Q: A phenylalanine on one strand of the target lies right where a minibinder docks. The target is a lipocalin-like domain-containing protein from Capnocytophaga.

Target sequence: MKKILLIALSVIAFAACTKKDNDNDAKYTRAQLEGQWNYVESRMSDGKLFSQIVPSEAFNCIKKMNYIFKGDRWILNEYKYKNDEKTCKYNSASFLYVVKGSTICFVINDKALRALDVINLNESELVFKYNDEFKRIMRLQMQEQNSPELSDYTIDDILNVTITYRR

Starting binder: MKSVTKGHSNADLDELLKDVDPDDARQVRSIVKALRAADLNFRVEVGAPDLPDEAHIGAGDVHVFIHP

In silico complex, binder last:
């Protein structure tokens, strides 16, 4: 059984390695993010959706994922398929966050980790890609798991998706 | 033993996690390893927590709270 790496582990590894001093004015406010956002889709650079390439049992877990922004906190609710139990395993994480420019950042030990590059944010839709520095850490973690479960797609293909959450 | 912090040993962590789902225990050990490498303070607890007000990572019934 292969374990999907939680974003939270990547955040901790990133906090150990990074110092960021780019103090961009925030394009988005906490009020715009406030509340719950539900996963809708991840679209590959070739146009295919995760729903089309991930086994349906695993995708049924992925589609339950959601983010909750409450005050200065970002709560990540993640679900991964556990094949031997045929169930979705819930994992949570909660971190302080800030917005720098159009990027949502985790904050650990007073350091901002650039995590999500926002493409679109309105009252009902949040569209983003993973920030390049965060992808680098996630790539290392995914390589350690040695999980070649998606046919013709590489780790970089998986990390280069455009992701849509809605409310 | 009710919790494990940065000052505790890996043997203390193993004792805390002895009755925890092996997949969850493995995940928590990976988290603790990363926190030690980052020199971050933490507290690992097993059981049903109150709604947390602190930075945390949950793996099943186990919660890892992170302190500056």
């Amino acid at each position: 059984m292969k374990k999907i790496l939680l974003i939270a582990l990547s955040v901790i590894a990133f906090a150990a390695c990074t110092k960021k001093d780019n103090d961009n004015d925030a394009k988005y406010t906490r009020a715009q993010l406030e509340g719950q956002w539900n996963y809708v889709e991840s679209r590959m650079s070739d146009g295919k959706l995760f729903s089309q390439i991930v086994p349906s049992e695993a995708f049924n877990c992925i589609k339950k994922m959601n983010y909750i922004f409450k005050g200065d906190r970002w709560i990540l609710n993640e679900y991964k398929y556990k094949n031997d139990e045929k169930t979705c395993k819930y994992n949570s994480a909660s971190f302080l966050y800030v917005v720098k420019g159009s990027t949502i950042c985790f904050v650990i030990n007073d350091k901002a980790l650039r995590a999500l590059d926002v493409i679109n944010l309105n009252e009902s839709e949040l569209v983003f890609k993973y920030n390049d520095e965060f992808k680098r850490i996630m790539r290392l973690q995914m390589q350690e798991q040695n999980s070649p479960e998606l046919s013709d797609y590489t780790i970089d293909d998986i990390l280069n998706v455009t992701i849509t959450y809605r409310r | 033993m009710k919790s494990v912090t940065k000052g505790h040993s890996n043997a203390d962590l193993d004792e805390l996690l002895k009755d925890v789902d092996p997949d969850d225990a493995r995940q928590v050990r990976s988290i603790v390893k990363a926190l030690r490498a980052a020199d971050l303070n933490f507290r690992v607890e097993v059981g049903a927590p109150d709604l947390p007000d602190e930075a945390h990572i949950g793996a099943g019934d186990v919660h890892v709270f992170i302190h500056p």

How do the two meet?

A: All structures and outcomes here are computed, and none rests on a binding measurement. That phenylalanine, target F95, touches binder I57. The binder's second strand pairs with the target's backbone at S92 and S94, while binder D21, D23 and D24 form salt bridges with the target lysines K82 and K89. Each design makes replacements in the reference, the best binder so far.

Q: What comes of A to F at position 34, in the second helix, with A to N at position 55, in a loop?

A: The modelled interface improves, and this design becomes the reference. Both alanines only graze the target. F34 now rests against target A13, while N55 lies on F95 and hydrogen-bonds to R73 and the backbone of L96 and V107. Either replacement could be responsible.

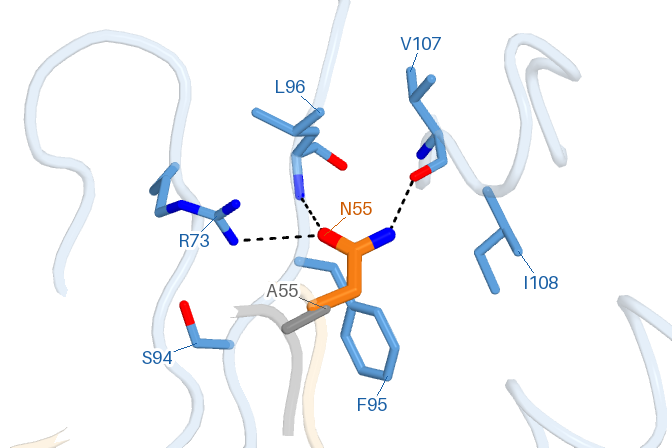
A to N at position 55 near target R73, F95, L96 and V107, with the old side chain gray, the new one orange and target residues blue. Here and below, any dashes link polar atoms that lie close in one sampled model; the text goes by what most predictions agree on, which may be fewer bonds.

Q: How about D to G at position 24, F to E at position 34 and P to A at position 68?

A: The predicted effect is negative. Binder positions 24 and 21 both lose their salt bridges to target K89, and E34 brings a negative charge near target E144. Both changes plausibly outweigh the new contact between A68, at the binder's end, and target N109.

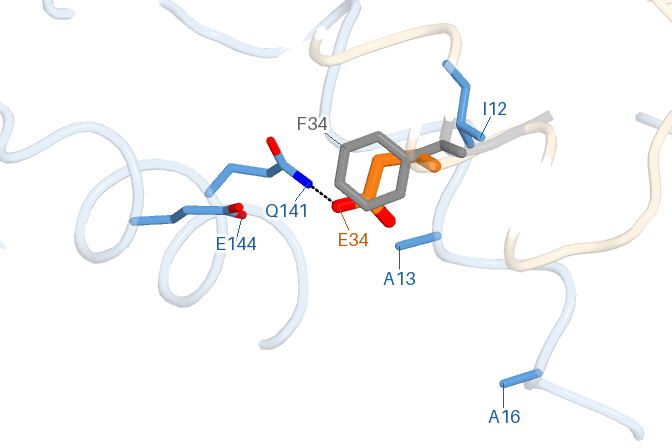
F to E at position 34, with target I12, A13 and E144.

Q: And F to V at position 34 alone?

A: It is predicted to be tolerated, and the reference stands. Valine leans on target I12 instead of A13, suggesting that a smaller hydrophobic side chain can serve here.

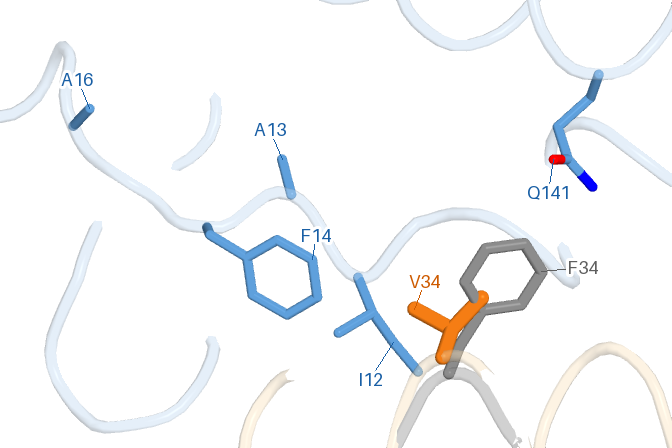
F to V at position 34, with target I12 and A13.

Q: What about F to I at position 34, L to H at position 51 and N to Q at position 55?

A: This set is computed to be unfavorable. I34 still touches target A13, and loop position 51 has no lasting contact either way. Q55 keeps a hydrogen bond to the backbone of target L96 but loses those to R73 and V107. The longer amide may fit less well, though it is not tested alone.

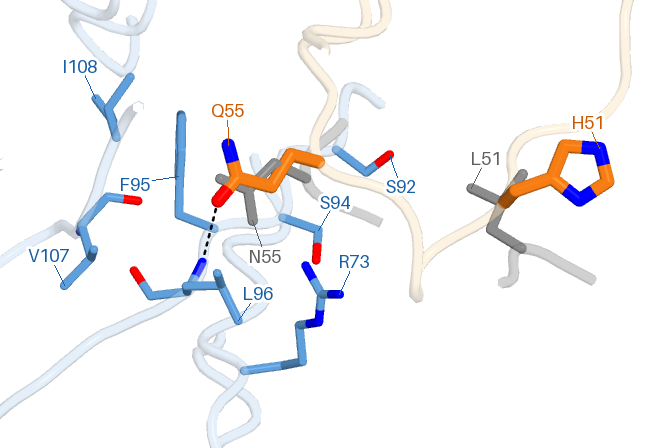
N to Q at position 55 and L to H at position 51, with target R73, F95, L96 and V107.

Q: Suppose the second helix takes D to N at position 23 and I to L at position 31?

A: The pair is expected to reduce affinity. Neutral N23 gives up the salt bridge to target K82, and L31 loses the isoleucine's contact with target L9. Either loss could matter.

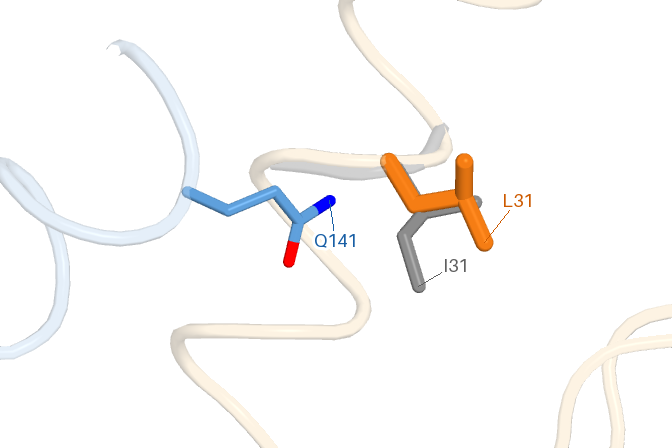
I to L at position 31 near target Q141, with the old binder laid onto the new pose.

Q: What does D to V at position 21 do?

A: The modelled interface deteriorates. This loop aspartate sits near the like charge of target E85 but forms a salt bridge with K89. Valine removes both interactions, so the attraction seems to count for more.

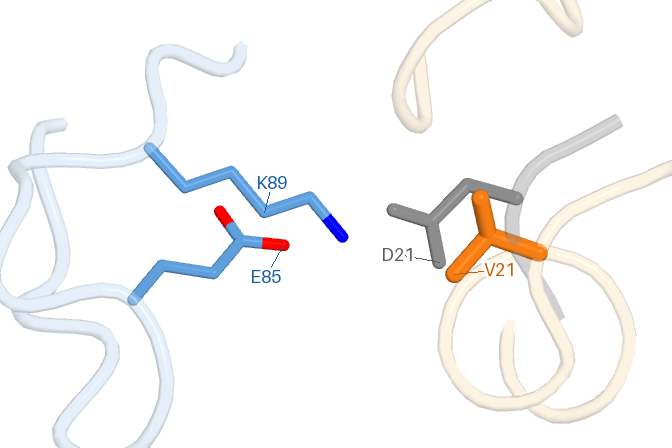
D to V at position 21, with target E85 and K89.

Q: And G to A at position 60 with P to G at position 68?

A: The predicted effect is neutral, so neither is kept. In its loop, A60 gains a backbone hydrogen bond with target Y90, to no evident benefit. Position 68 only brushes target N109 either way.

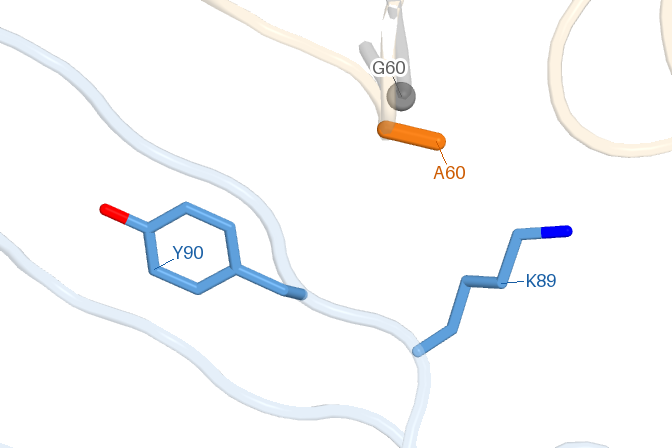
G to A at position 60, with target K89 and Y90.

Q: What follows from D to T at position 24 and I to N at position 57?

A: The pair is predicted to be severely damaging, and the binder can no longer be placed reliably. In the reference, D24 pairs with target K89 and I57 nestles against target A8 and I12. Removing a charge and putting a polar group in a hydrophobic patch could both contribute.

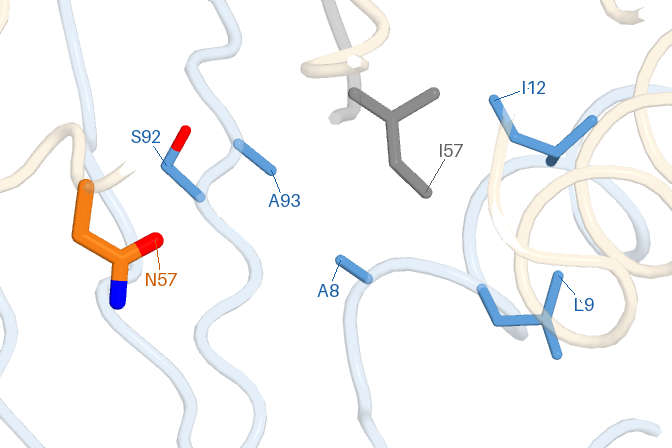
I to N at position 57, laid onto the earlier pose, with target A8, L9 and I12.

Q: How does A to N at position 59, on the second strand, fare?

A: Predicted affinity is about the same, and the reference stays. N59 touches and hydrogen-bonds to target N91, and binder F34 reaches target Q141. A polar contact may merely repay the cost of displacing water.

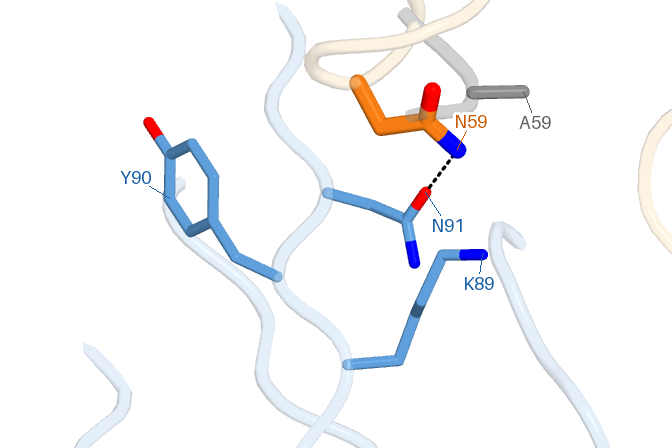
A to N at position 59, with target Y90 and N91.

Q: What of D to E at position 23 with E to Q at position 54?

A: They are predicted to be tolerated, without displacing the reference. E23 keeps the salt bridge to target K82 and also reaches K80. Loop position 54 still hydrogen-bonds to target R73 through its backbone, which may be why its charge seems dispensable.

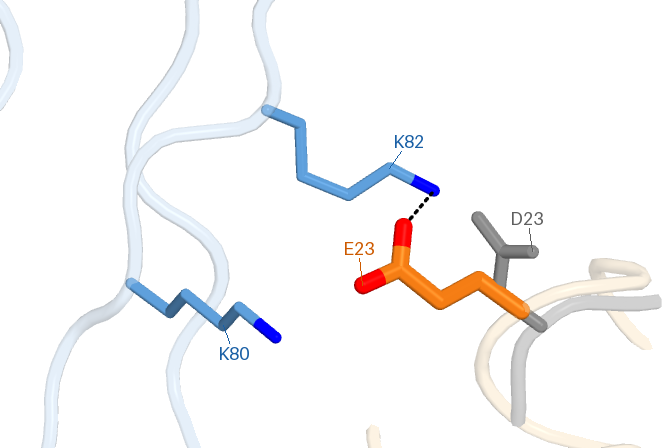
D to E at position 23, with target K80 and K82.

Q: And I to L at position 57?

A: It is expected to reduce affinity sharply, and no dependable binding mode emerges. Leucine is as large as isoleucine but branches farther from the backbone, so shape probably matters beside target A8 and I12.

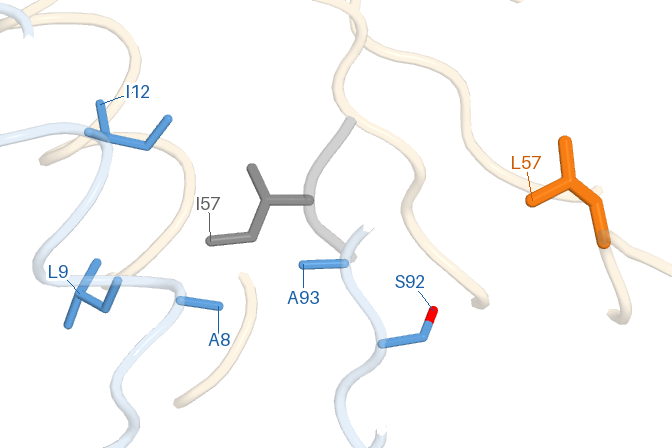
I to L at position 57, laid onto the earlier pose, with target A8, I12 and A93.

Q: What about I to V at position 57?

A: The modelled interface is about as good, and isoleucine stays. Valine keeps target A8 but loses I12, while binder F34 gains target Q141. Like isoleucine, valine branches at the beta carbon, which may suit this strand position.

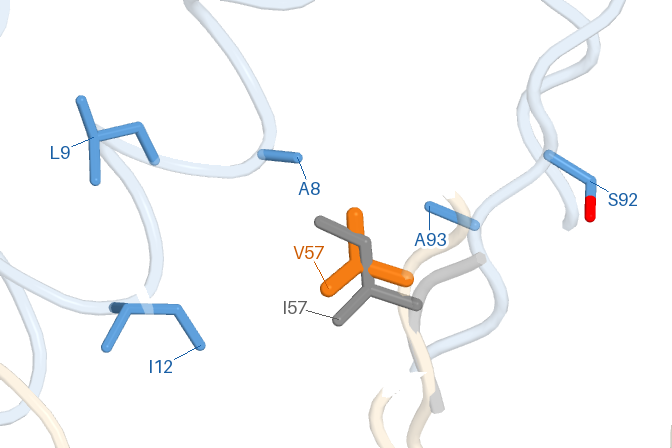
I to V at position 57, with target A8 and I12.

Q: Now L to V at position 40, E to R at position 54 and I to P at position 57?

A: Together they are computed to be unfavorable, and the binder docks differently. In its loop, V40 settles against target I108 and N109, but R54 loses the hydrogen bond to R73, and P57 leaves A8 and I12. Proline lacks a backbone NH and may disturb the strand, though its share is uncertain.

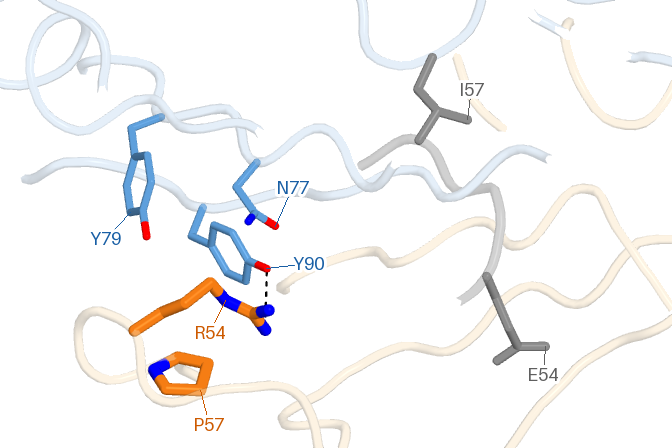
I to P at position 57 and E to R at position 54 near target Y79 and Y90, with the old binder laid onto the new pose.

Q: What happens with G to K at position 58?

A: It is expected to enhance affinity greatly, giving a new reference. Its own backbone pairing with target S92 is unchanged, so local contacts do not explain the gain. Elsewhere, binder K33 forms a salt bridge with target E144 and binder F34 meets L140 and Q141, while binder H56 stops resting on S94. Replacing flexible glycine may steady the strand and reseat the binder.

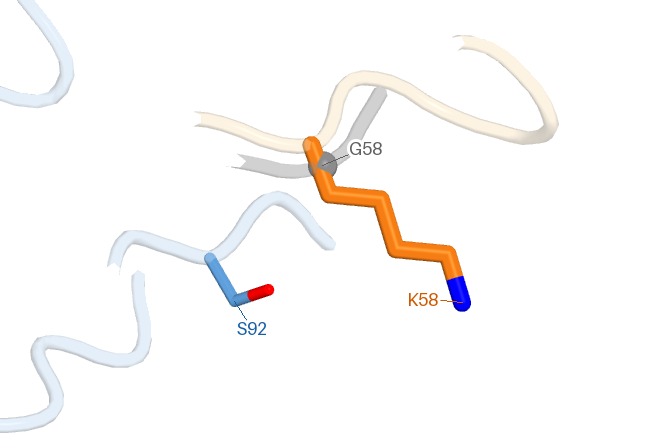
G to K at position 58, with target S92.

Q: And K to R at position 33, A to G at position 38 and H to Y at position 56?

A: The combination is predicted to be advantageous and becomes the reference. R33 retains the salt bridge to target E144. Y56 keeps the backbone pairing with target S94 and lays its ring against that residue. G38 skims target F14, which binder L40 now contacts. No single replacement can be credited.

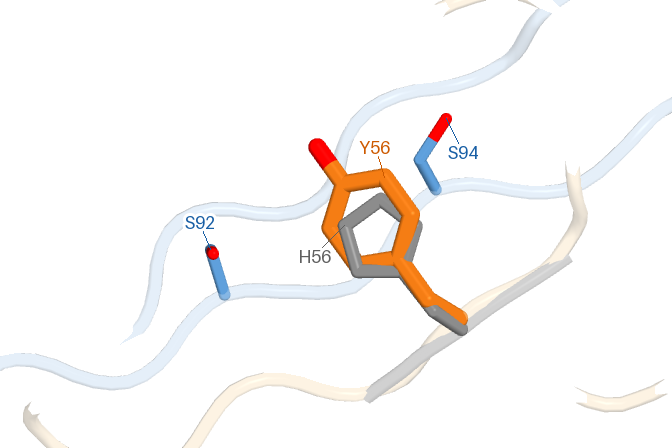
H to Y at position 56, with target S92 and S94.

Q: What does D to N at position 24 do?

A: The predicted effect is negative. The salt bridge to target K89 becomes a hydrogen bond, and binder D21 loses its bridge to K82. Since the two side chains have similar shapes, charge is probably what counts.

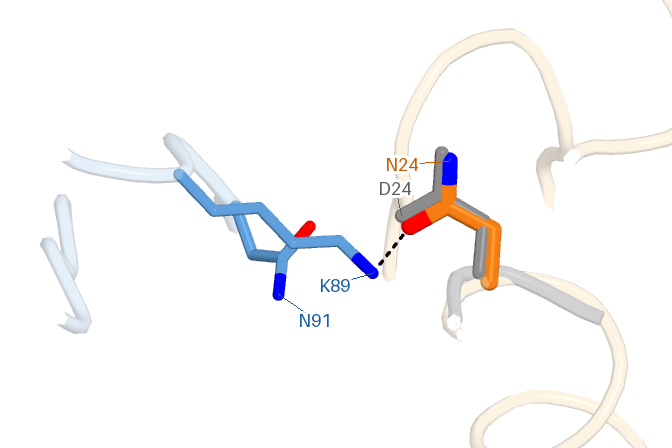
D to N at position 24, with target K89 and N91.

Q: How about D to G at position 23, L to F at position 35 and Y to F at position 56?

A: The modelled interface deteriorates badly, leaving the binder's placement uncertain. Glycine cannot bridge to target K82 and may loosen the helix, F35 adds bulk near target I12, and F56 lacks tyrosine's hydroxyl. Their effects cannot be separated.

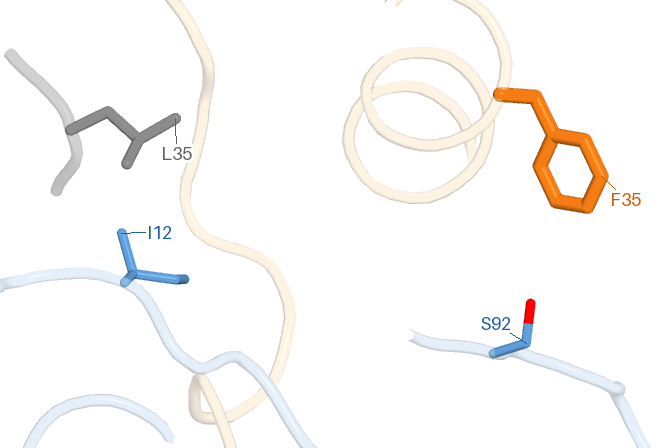
L to F at position 35, laid onto the earlier pose, with target I12 and S92.

Q: Which design is best overall?

A: The one carrying R33, F34, G38, N55, Y56 and K58. It has a confidently modelled interface and is predicted to be far better than the start.

Final binder: MKSVTKGHSNADLDELLKDVDPDDARQVRSIVRFLRAGDLNFRVEVGAPDLPDENYIKAGDVHVFIHP

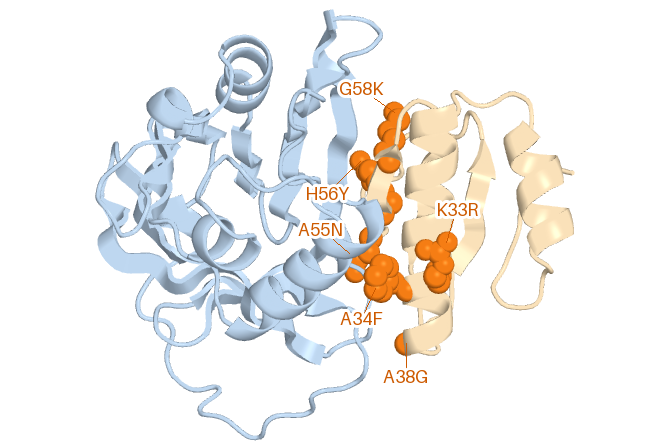
The final complex, with the target pale blue, the binder pale orange and side chains that differ from the start as orange spheres.

Q: What does this target want from a binder?

A: The predictions favor a strand paired with target S92 and S94, with lysine over glycine at binder position 58 and a beta-branched hydrophobic residue at 57, finally seated against target S10, V11 and F95. Tyrosine at 56 and asparagine at 55, which reaches target R73 and the nearby backbone, also fit, though each arrives with other replacements.

They also favor acids at binder positions 21, 23 and 24 facing target K82 and K89, a positive charge at 33 opposite target E144, and a hydrophobic side chain at 34 toward target A13, L140 and Q141. They argue against neutralizing those acids and against leucine at 57. Less directly, they discourage asparagine or proline at 57, glutamate at 34 and glutamine at 55.